The target is a halobacterial output domain-containing protein: MYNDLISDVIKAIAHSKDMEPEELDIVLQDHIDPDALETLVKHDKGTWSLQFALPEQTVMVESNGQILVNGQFEQCWGSD

The starting antibody Fv, numbered sequentially along each chain (H: heavy, L: light, target residues unprefixed), is: VH: QVQLVQSGAELKKPGSSVKVSCKASGYTFTKVLMNWVKQAPGQGLEWIGRIIVVKGFTHYNQDFKDKATLTVDKSTNTAYMELSSLRSEDTAVYYCARQYSKKNQDWGQGTLVTVSS VL: DIQMTQSPSTLSASVGDRVTITCKASENIGGSLSWYQQKPGKAPKLLIYGISNLQTGVPSRFSGSGSGTDFTLTISSLQPDDFATYYCGQDLANSWTFGQGTKVEVK

Predicted structure:
């Protein structure tokens, strides 16, 4: 039960800052609705890309299983 | 210890194909990018492409789109690269390289493919 | 595609020398710059990621700097273990490209 897209998004942001997830000072809900992200994973069909901004970064969640921060790969998401 | 072990050296004739394997050991195979990199004798590094293991999507360097095919077998934790229509310029060492993030990488030991006429 | 151009192609140095290798990107790559070390018969090894962050286990004599399109790898005091070929690389938007390499060899 490690398919939580929210957890993987948080990991991607942490990796981009060279931090552990627990060290982040970001409230994700202030920048994107976490429920909207989870709804995407429930319906995960077709080709899509979701982008949202943080104060110093741009996060891109790709249907292909990548999470990019400022264009750089930081984390995979999805289930086996 | 996270390790990538590649299959052994190959001696091939022009026009044939070769399939190089890259077997992963360690904690996580599926939430990674598996890359392949070519290094011709005396030359630099050239990225061939990658496969996003969890979902099976591939990205190719345009120069290799008609040369290389990348696949994975999740049940054996093994990635594969097949090179088709081999020519002498395909003679190189081929590396697999796994990425968990921008900083977390490991590389296989390399596989020499020699194409001789 | 983003092209990465390294200089010099070959550099002769002695133990104790300060070594500087430069890398220029054909367009702004932000912080997407890494440096790799490769010894004969071995796979490349990541030294520096994100321009200036040392990978775990990399000696502090290695440093990276730069921004935008111009980047530098510096070895402050060359050691015998540092004779190798060095590559810069960048990986934006699923397009991984490398510089042509710089061979650091014994003077």
């Amino acid at each position: 039960m490690y398919n939580d897209l929210i957890s993987d998004v948080i990991k991607a942001i942490a990796h981009s800052k060279d931090m552990e997830p627990e060290e982040l000072d970001i409230v994700l809900q202030d920048h994107i609705d976490p429920d909207a992200l989870e709804t995407l994973v429930k319906h995960d069909k077709g080709t899509w890309s979701l982008q949202f901004a943080l104060p110093e970064q741009t996060v891109m969640v790709e249907s292909n299983g990548q999470i990019l921060v400022n264009g750089q790969f930081e984390q995979c998401w999805g289930s086996d | 210890q996270v390790q990538l072990v590649q299959s052994g050296a190959e001696l091939k004739k022009p026009g044939s194909s070769v399939k190089v394997s890259c077997k992963a050991s360690g904690y996580t195979f599926t939430k990674v990018l598996m890359n392949w990199v070519k290094q011709a004798p005396g030359q630099g590094l050239e990225w061939i492409g990658r496969i996003i293991v969890v979902k099976g999507f591939t990205h190719y360097n345009q120069d290799f789109k008609d040369k290389a095919t990348l696949t994975v077998d999740k049940s054996t934790n093994t990635a594969y690269m097949e090179l088709s229509s081999l020519r002498s310029e395909d003679t190189a060492v081929y590396y697999c390289a796994r990425q968990y993030s921008k900083k977390n990488q490991d590389w296989g030991q390399g596989t020499l493919v020699t194409v001789s006429s | 595609d983003i092209q990465m151009t390294q200089s010099p192609s070959t550099l002769s140095a002695s133990v104790g020398d300060r070594v500087t290798i430069t890398c220029k990107a054909s367009e702004n790559i932000g912080g997407s710059l890494s440096w790799y070390q490769q010894k004969p018969g071995k796979a490349p090894k990541l030294l520096i990621y994100g321009i200036s962050n040392l990978q775990t286990g990399v000696p502090s004599r290695f440093s990276g700097s730069g921004s935008g399109t111009d980047f530098t790898l510096t070895i402050s005091s060359l050691q015998p273990d540092d004779f190798a070929t060095y590559y810069c690389g960048q990986d934006l938007a699923n397009s991984w490209t490398f510089g042509q390499g710089t061979k650091v060899e014994v003077k």

All structures and outcomes here are computed predictions, and real binding may differ.

The first mutant, H:K55T + H:S101L + L:G31Q, comes out behind the starting template in the prediction. In CDR-H2, H:K55 forms a salt bridge with D44 and lies against W77. Threonine hydrogen-bonds to the N64 backbone but seems too short to reach either. H:K103 also loses its salt bridge to D18.

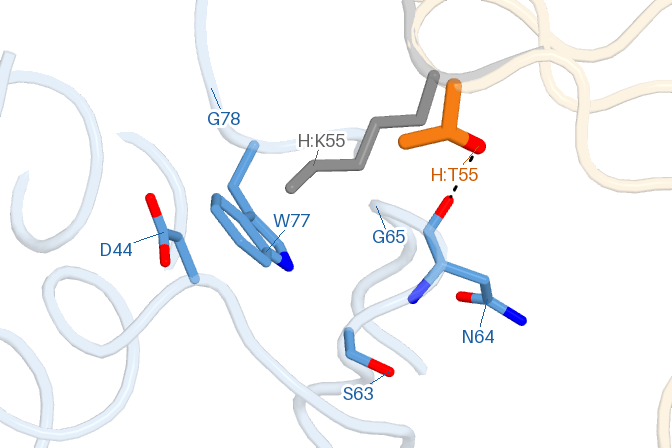
H:K55T near D44, N64 and W77, with the old side chain gray, the new one orange and target residues blue. Dashes in these pictures mark polar contacts in a single prediction; a bond that most other predictions lack is treated as absent in the text.

With H:L33F + H:S101Y + L:D91G, the modelled interface deteriorates sharply. The CDR-H1 phenylalanine adds contact with C76, but the CDR-H3 tyrosine loses serine's contact with E74. Its neighbors give up their bonds to S16 and D18, suggesting that bulk disturbs this loop.

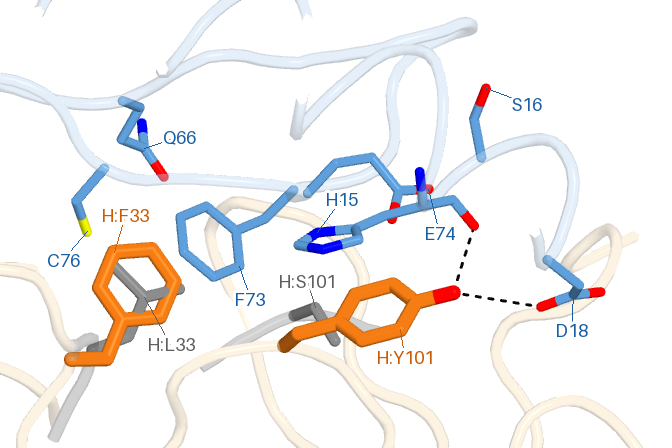
H:L33F and H:S101Y with H15, F73, E74 and C76.

H:I52Y + L:S32T is predicted to bind much more weakly. In CDR-H2, tyrosine reaches C76 and the W77 backbone but abandons Q66, while nearby H:V54 loses G78. The light-chain threonine simply preserves serine's contact with Q72.

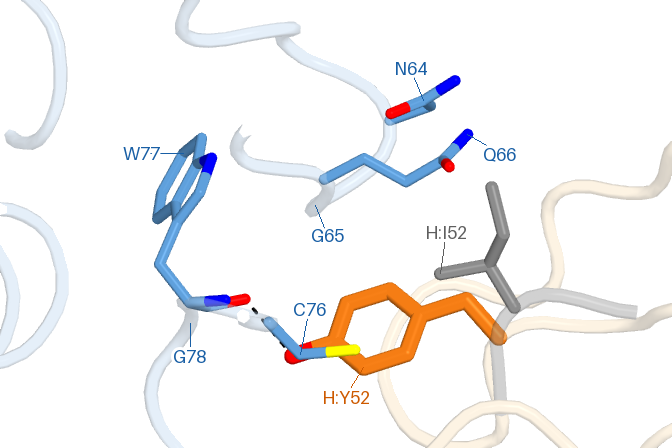
H:I52Y among Q66, C76, W77 and G78.

H:K31W + L:S32Q is computed to be highly unfavorable. Tryptophan removes the CDR-H1 charge that pairs with D8, a plausible cost. However, the mutant cannot be placed reliably on the target, so its new contacts are unknown.

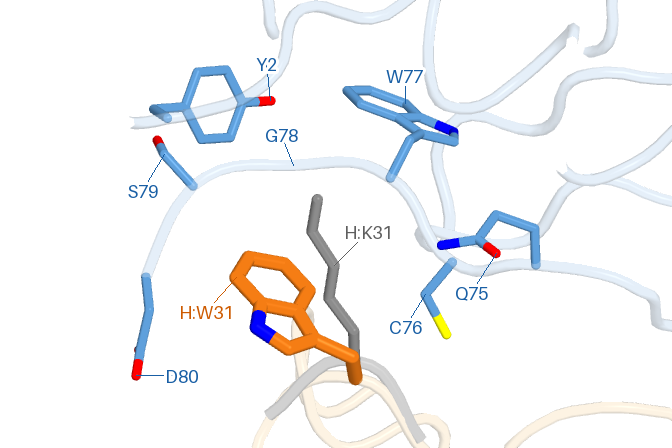
H:K31W beside C76, W77 and G78.

H:V54A + L:G31D leaves the prediction essentially unchanged. Alanine loosens the CDR-H2 contact with G78, while aspartate in CDR-L1 gains a hydrogen bond to Q72. The effects may cancel or both be small, and the template stays.

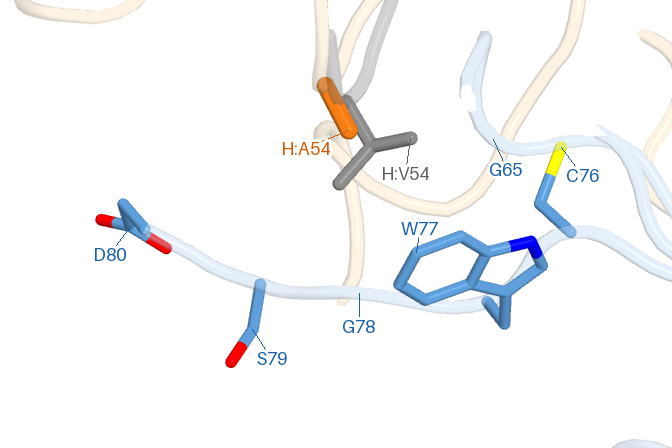
H:V54A next to W77 and G78.

H:I52Y + H:Y100H falls far behind in the prediction. The CDR-H3 histidine, like its predecessor, only grazes the target. H:Y52 again trades Q66 for C76 and W77, and the repeat suggests that a large ring fits poorly here, though it is never tested alone.

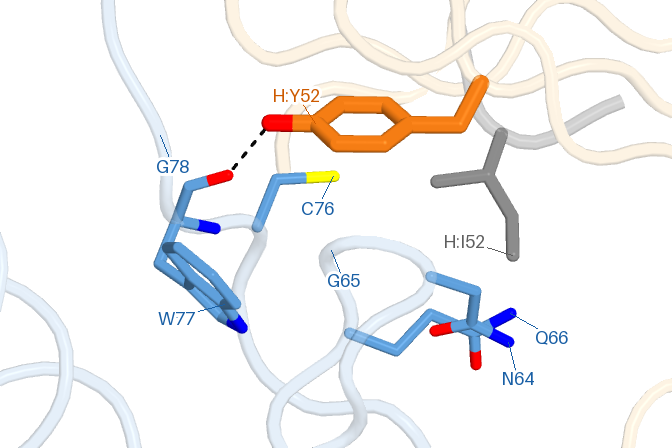
H:I52Y with N64, Q66, C76 and W77.

With H:K102G + L:Y49W, the modelled interface improves. Glycine in CDR-H3 surrenders a salt bridge to E74 and a hydrogen bond to S16, yet keeps the backbone pairing with F73 and bonds to E74 through its own backbone. Along this target strand, main-chain fit may matter more than charge. The framework tryptophan rests against D18, where tyrosine offered a hydrogen bond. Either substitution could be responsible, and both enter the template.

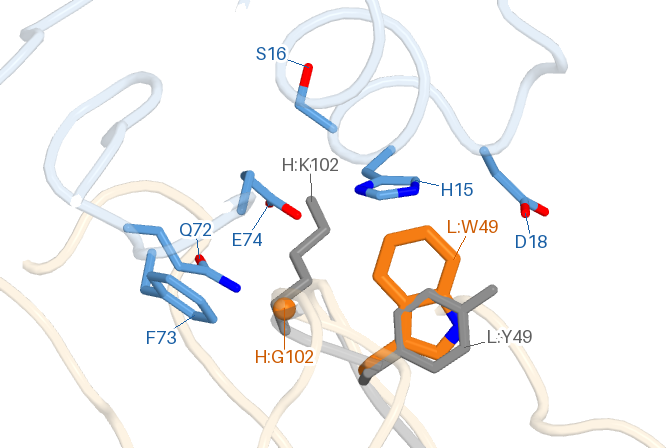
H:K102G and L:Y49W with S16, D18, F73 and E74.

H:K55R + L:S32P + L:G50F is predicted to bind more tightly than that new template. Arginine keeps the D44 salt bridge and adds hydrogen bonds to Y2 and the S63 backbone, as its broad guanidinium group can serve several partners. Proline in CDR-L1 settles against G71 and Q72, and phenylalanine in CDR-L2 covers N70 and Q72, where glycine made no lasting contact. Their contributions cannot be separated, and all three are carried forward.

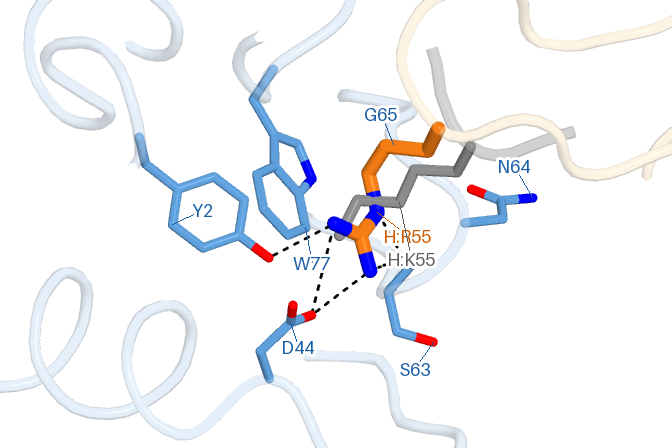
H:K55R among Y2, D44, S63 and W77.

H:V32P + H:R50E is computed to be strongly unfavorable. Both positions only skim the target before and after, so direct contacts explain little. Proline and the charge reversal may reshape CDR-H1 and CDR-H2, since H:L33 loses Q66 and H:V54 loses G78.

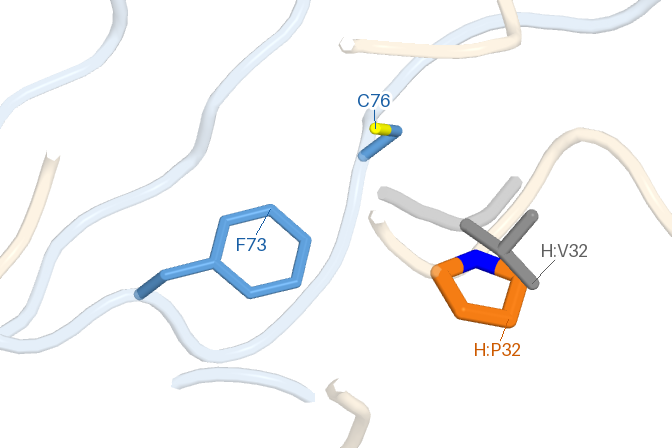
H:V32P near F73 and C76.

For H:R55Y + L:F50W, predicted binding is far weaker. Tyrosine cannot supply arginine's charge to D44, and tryptophan may be too large against N70 and Q72. Both ideas are tentative, because no dependable binding arrangement emerges.

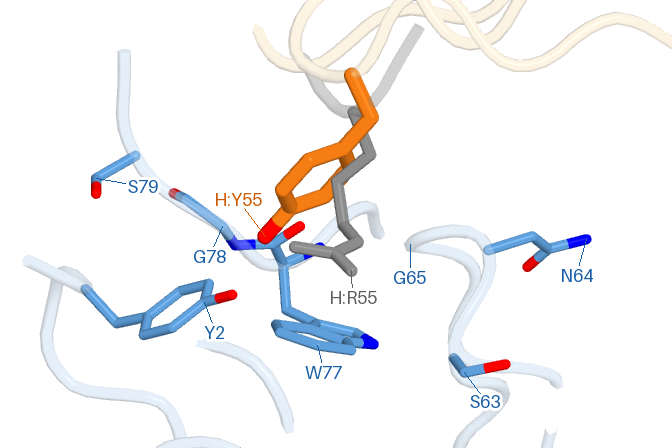
H:R55Y laid onto the template's pose, near Y2, S63, N64 and W77.

H:L33M + H:F57E + H:Q99W comes out behind in the prediction. Methionine and tryptophan preserve the contacts with F73, and glutamate adds a hydrogen bond to N64. However, H:R55 loses its salt bridge to D44, perhaps because the new acid in its own loop competes for it.

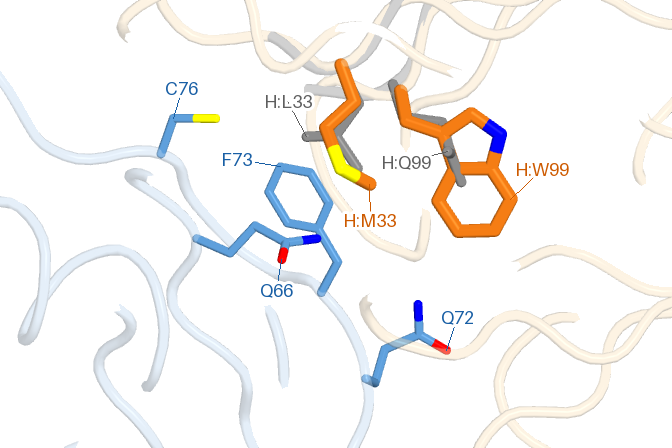
H:L33M and H:Q99W around Q66 and F73.

Under H:R55L + H:G102E + L:F50H, the modelled interface deteriorates greatly. Leucine still meets N64 and G65 but makes none of arginine's polar bonds. Glutamate keeps the backbone bonds while placing a negative charge beside E74, and histidine retains little of phenylalanine's contact.

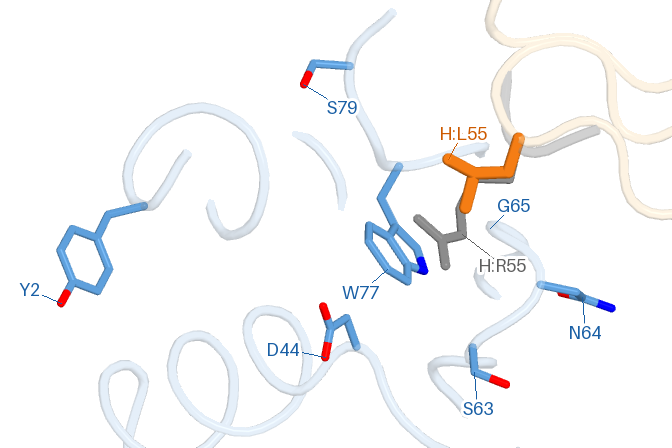
H:R55L with Y2, D44, N64 and G65.

H:V54Y + L:W49E + L:F50S trails the template by a wide margin in the prediction. Glutamate replaces a ring lying on S16 and D18 with a charge likely to repel D18, and serine leaves N70 and Q72. The heavy-chain tyrosine keeps G78 but loses S79.

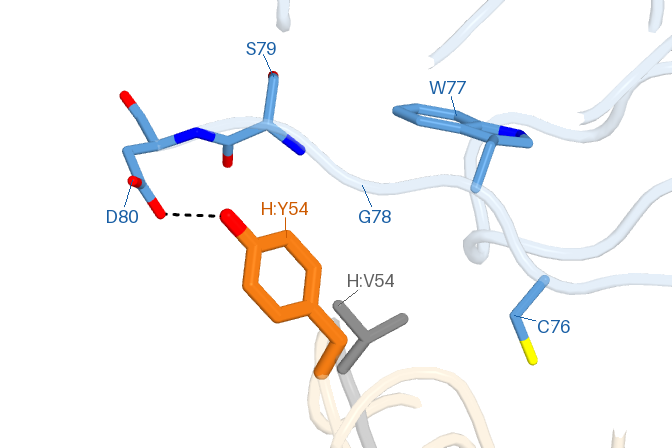
H:V54Y beside G78 and S79.

H:S101Y + H:G102R + L:F50M is computed to be very unfavorable. Arginine might seem a natural partner for E74, but it forms no salt bridge, and glycine's backbone bonds to F73 and E74 disappear. Tyrosine also loses E74, while methionine merely brushes Q72.

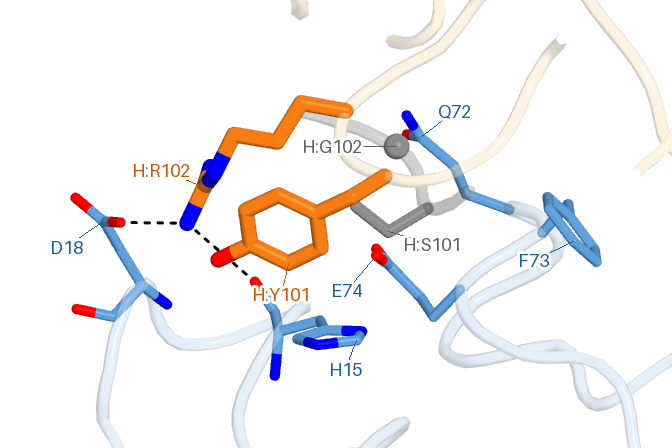
H:G102R and H:S101Y with H15, D18, F73 and E74.

Much weaker binding is predicted for H:F57T + H:K103S + L:W49L. Threonine maintains contact with N64, but the shorter serine and leucine both let go of D18, removing a salt bridge and an aromatic contact together. The backbone pairing of H:G102 with F73 goes too.

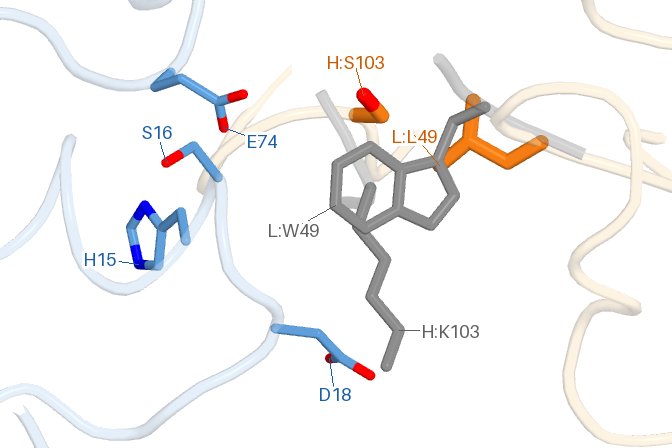
L:W49L and H:K103S near S16 and D18.

With L:P32Y + L:W49H, the modelled interface deteriorates severely. Tyrosine hydrogen-bonds to N70 and lies against Q72, while L:F50 loses both, as though the rings compete for one surface. Histidine keeps only a faint contact with D18.

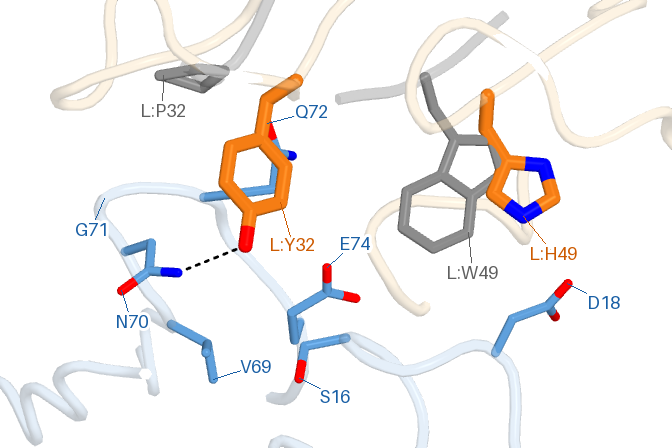
L:P32Y and L:W49H with D18, N70 and Q72.

H:I52L + H:Y100E + L:F50Y lands far behind in the prediction. Leucine differs from isoleucine only in branching, yet shifts from N64 and Q66 toward F73 and C76, and the H:R55 salt bridge is lost. Tyrosine exchanges phenylalanine's packing for a hydrogen bond to N70, while glutamate stays peripheral.

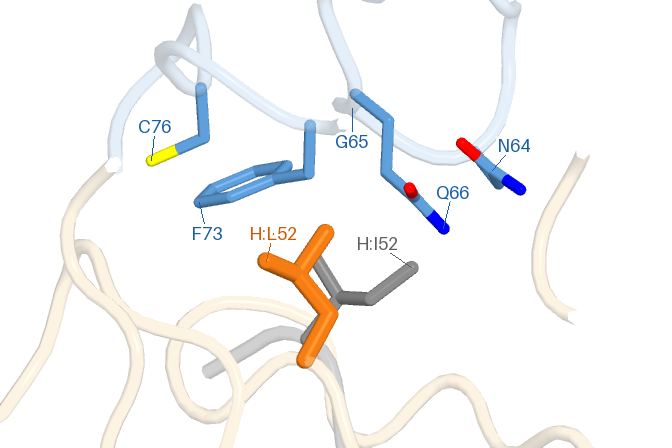
H:I52L among N64, Q66, F73 and C76.

H:K103Y + L:P32Y + L:N94M is predicted to bind far more weakly. The D18 salt bridge goes with the lysine, and methionine in CDR-L3 drops asparagine's hydrogen bond to Q66. With tyrosine at L:32, L:F50 again loses N70 and Q72.

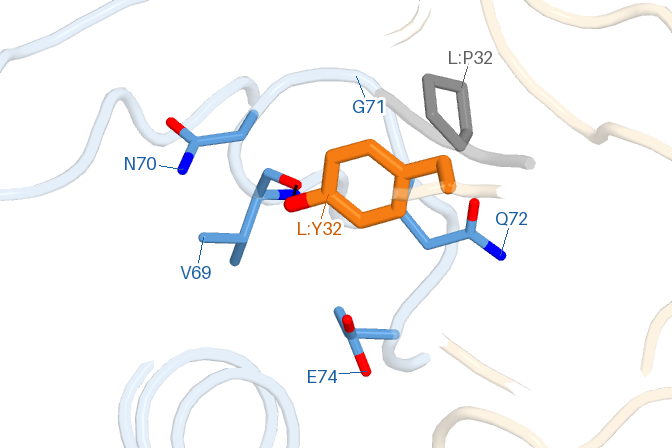
L:P32Y beside N70, G71 and Q72.

The best design, far ahead of the start in the prediction and with a confidently modelled interface, carries H:K55R + H:K102G + L:S32P + L:Y49W + L:G50F: VH: QVQLVQSGAELKKPGSSVKVSCKASGYTFTKVLMNWVKQAPGQGLEWIGRIIVVRGFTHYNQDFKDKATLTVDKSTNTAYMELSSLRSEDTAVYYCARQYSGKNQDWGQGTLVTVSS VL: DIQMTQSPSTLSASVGDRVTITCKASENIGGPLSWYQQKPGKAPKLLIWFISNLQTGVPSRFSGSGSGTDFTLTISSLQPDDFATYYCGQDLANSWTFGQGTKVEVK

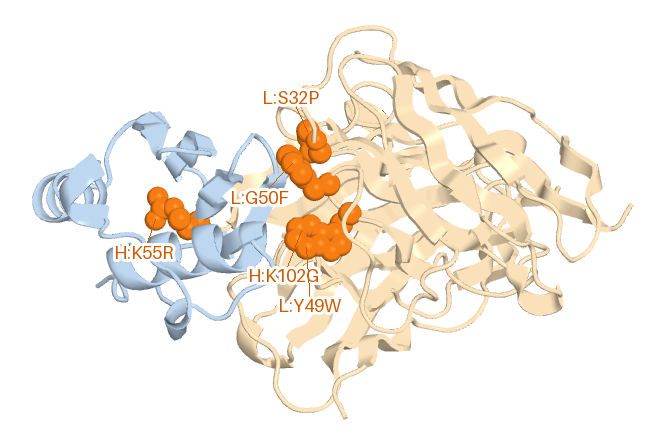
The final complex, with the target pale blue, the binder pale orange and side chains that differ from the start as orange spheres.

What, then, does this target want? The predictions favor positive side chains facing its aspartates: H:K31 at D8, H:R55 at D44 and H:K103 at D18. Along F73 and E74, they favor small residues and backbone hydrogen bonds, with serine at H:101 and glycine at H:102. Around N64 to Q66, they favor isoleucine at H:52 and a polar partner such as L:N94. From the light chain, they favor tryptophan at L:49 over S16 and D18, and phenylalanine at L:50 with a compact proline at L:32 over N70 to Q72.

Because substitutions always come in groups, these preferences are inferences. The predictions argue against acids near D18 or E74, uncharged replacements for the residues facing those aspartates, and tyrosine at H:52, H:101 or L:32. Above all, they favor new contacts that leave the neighboring ones in place.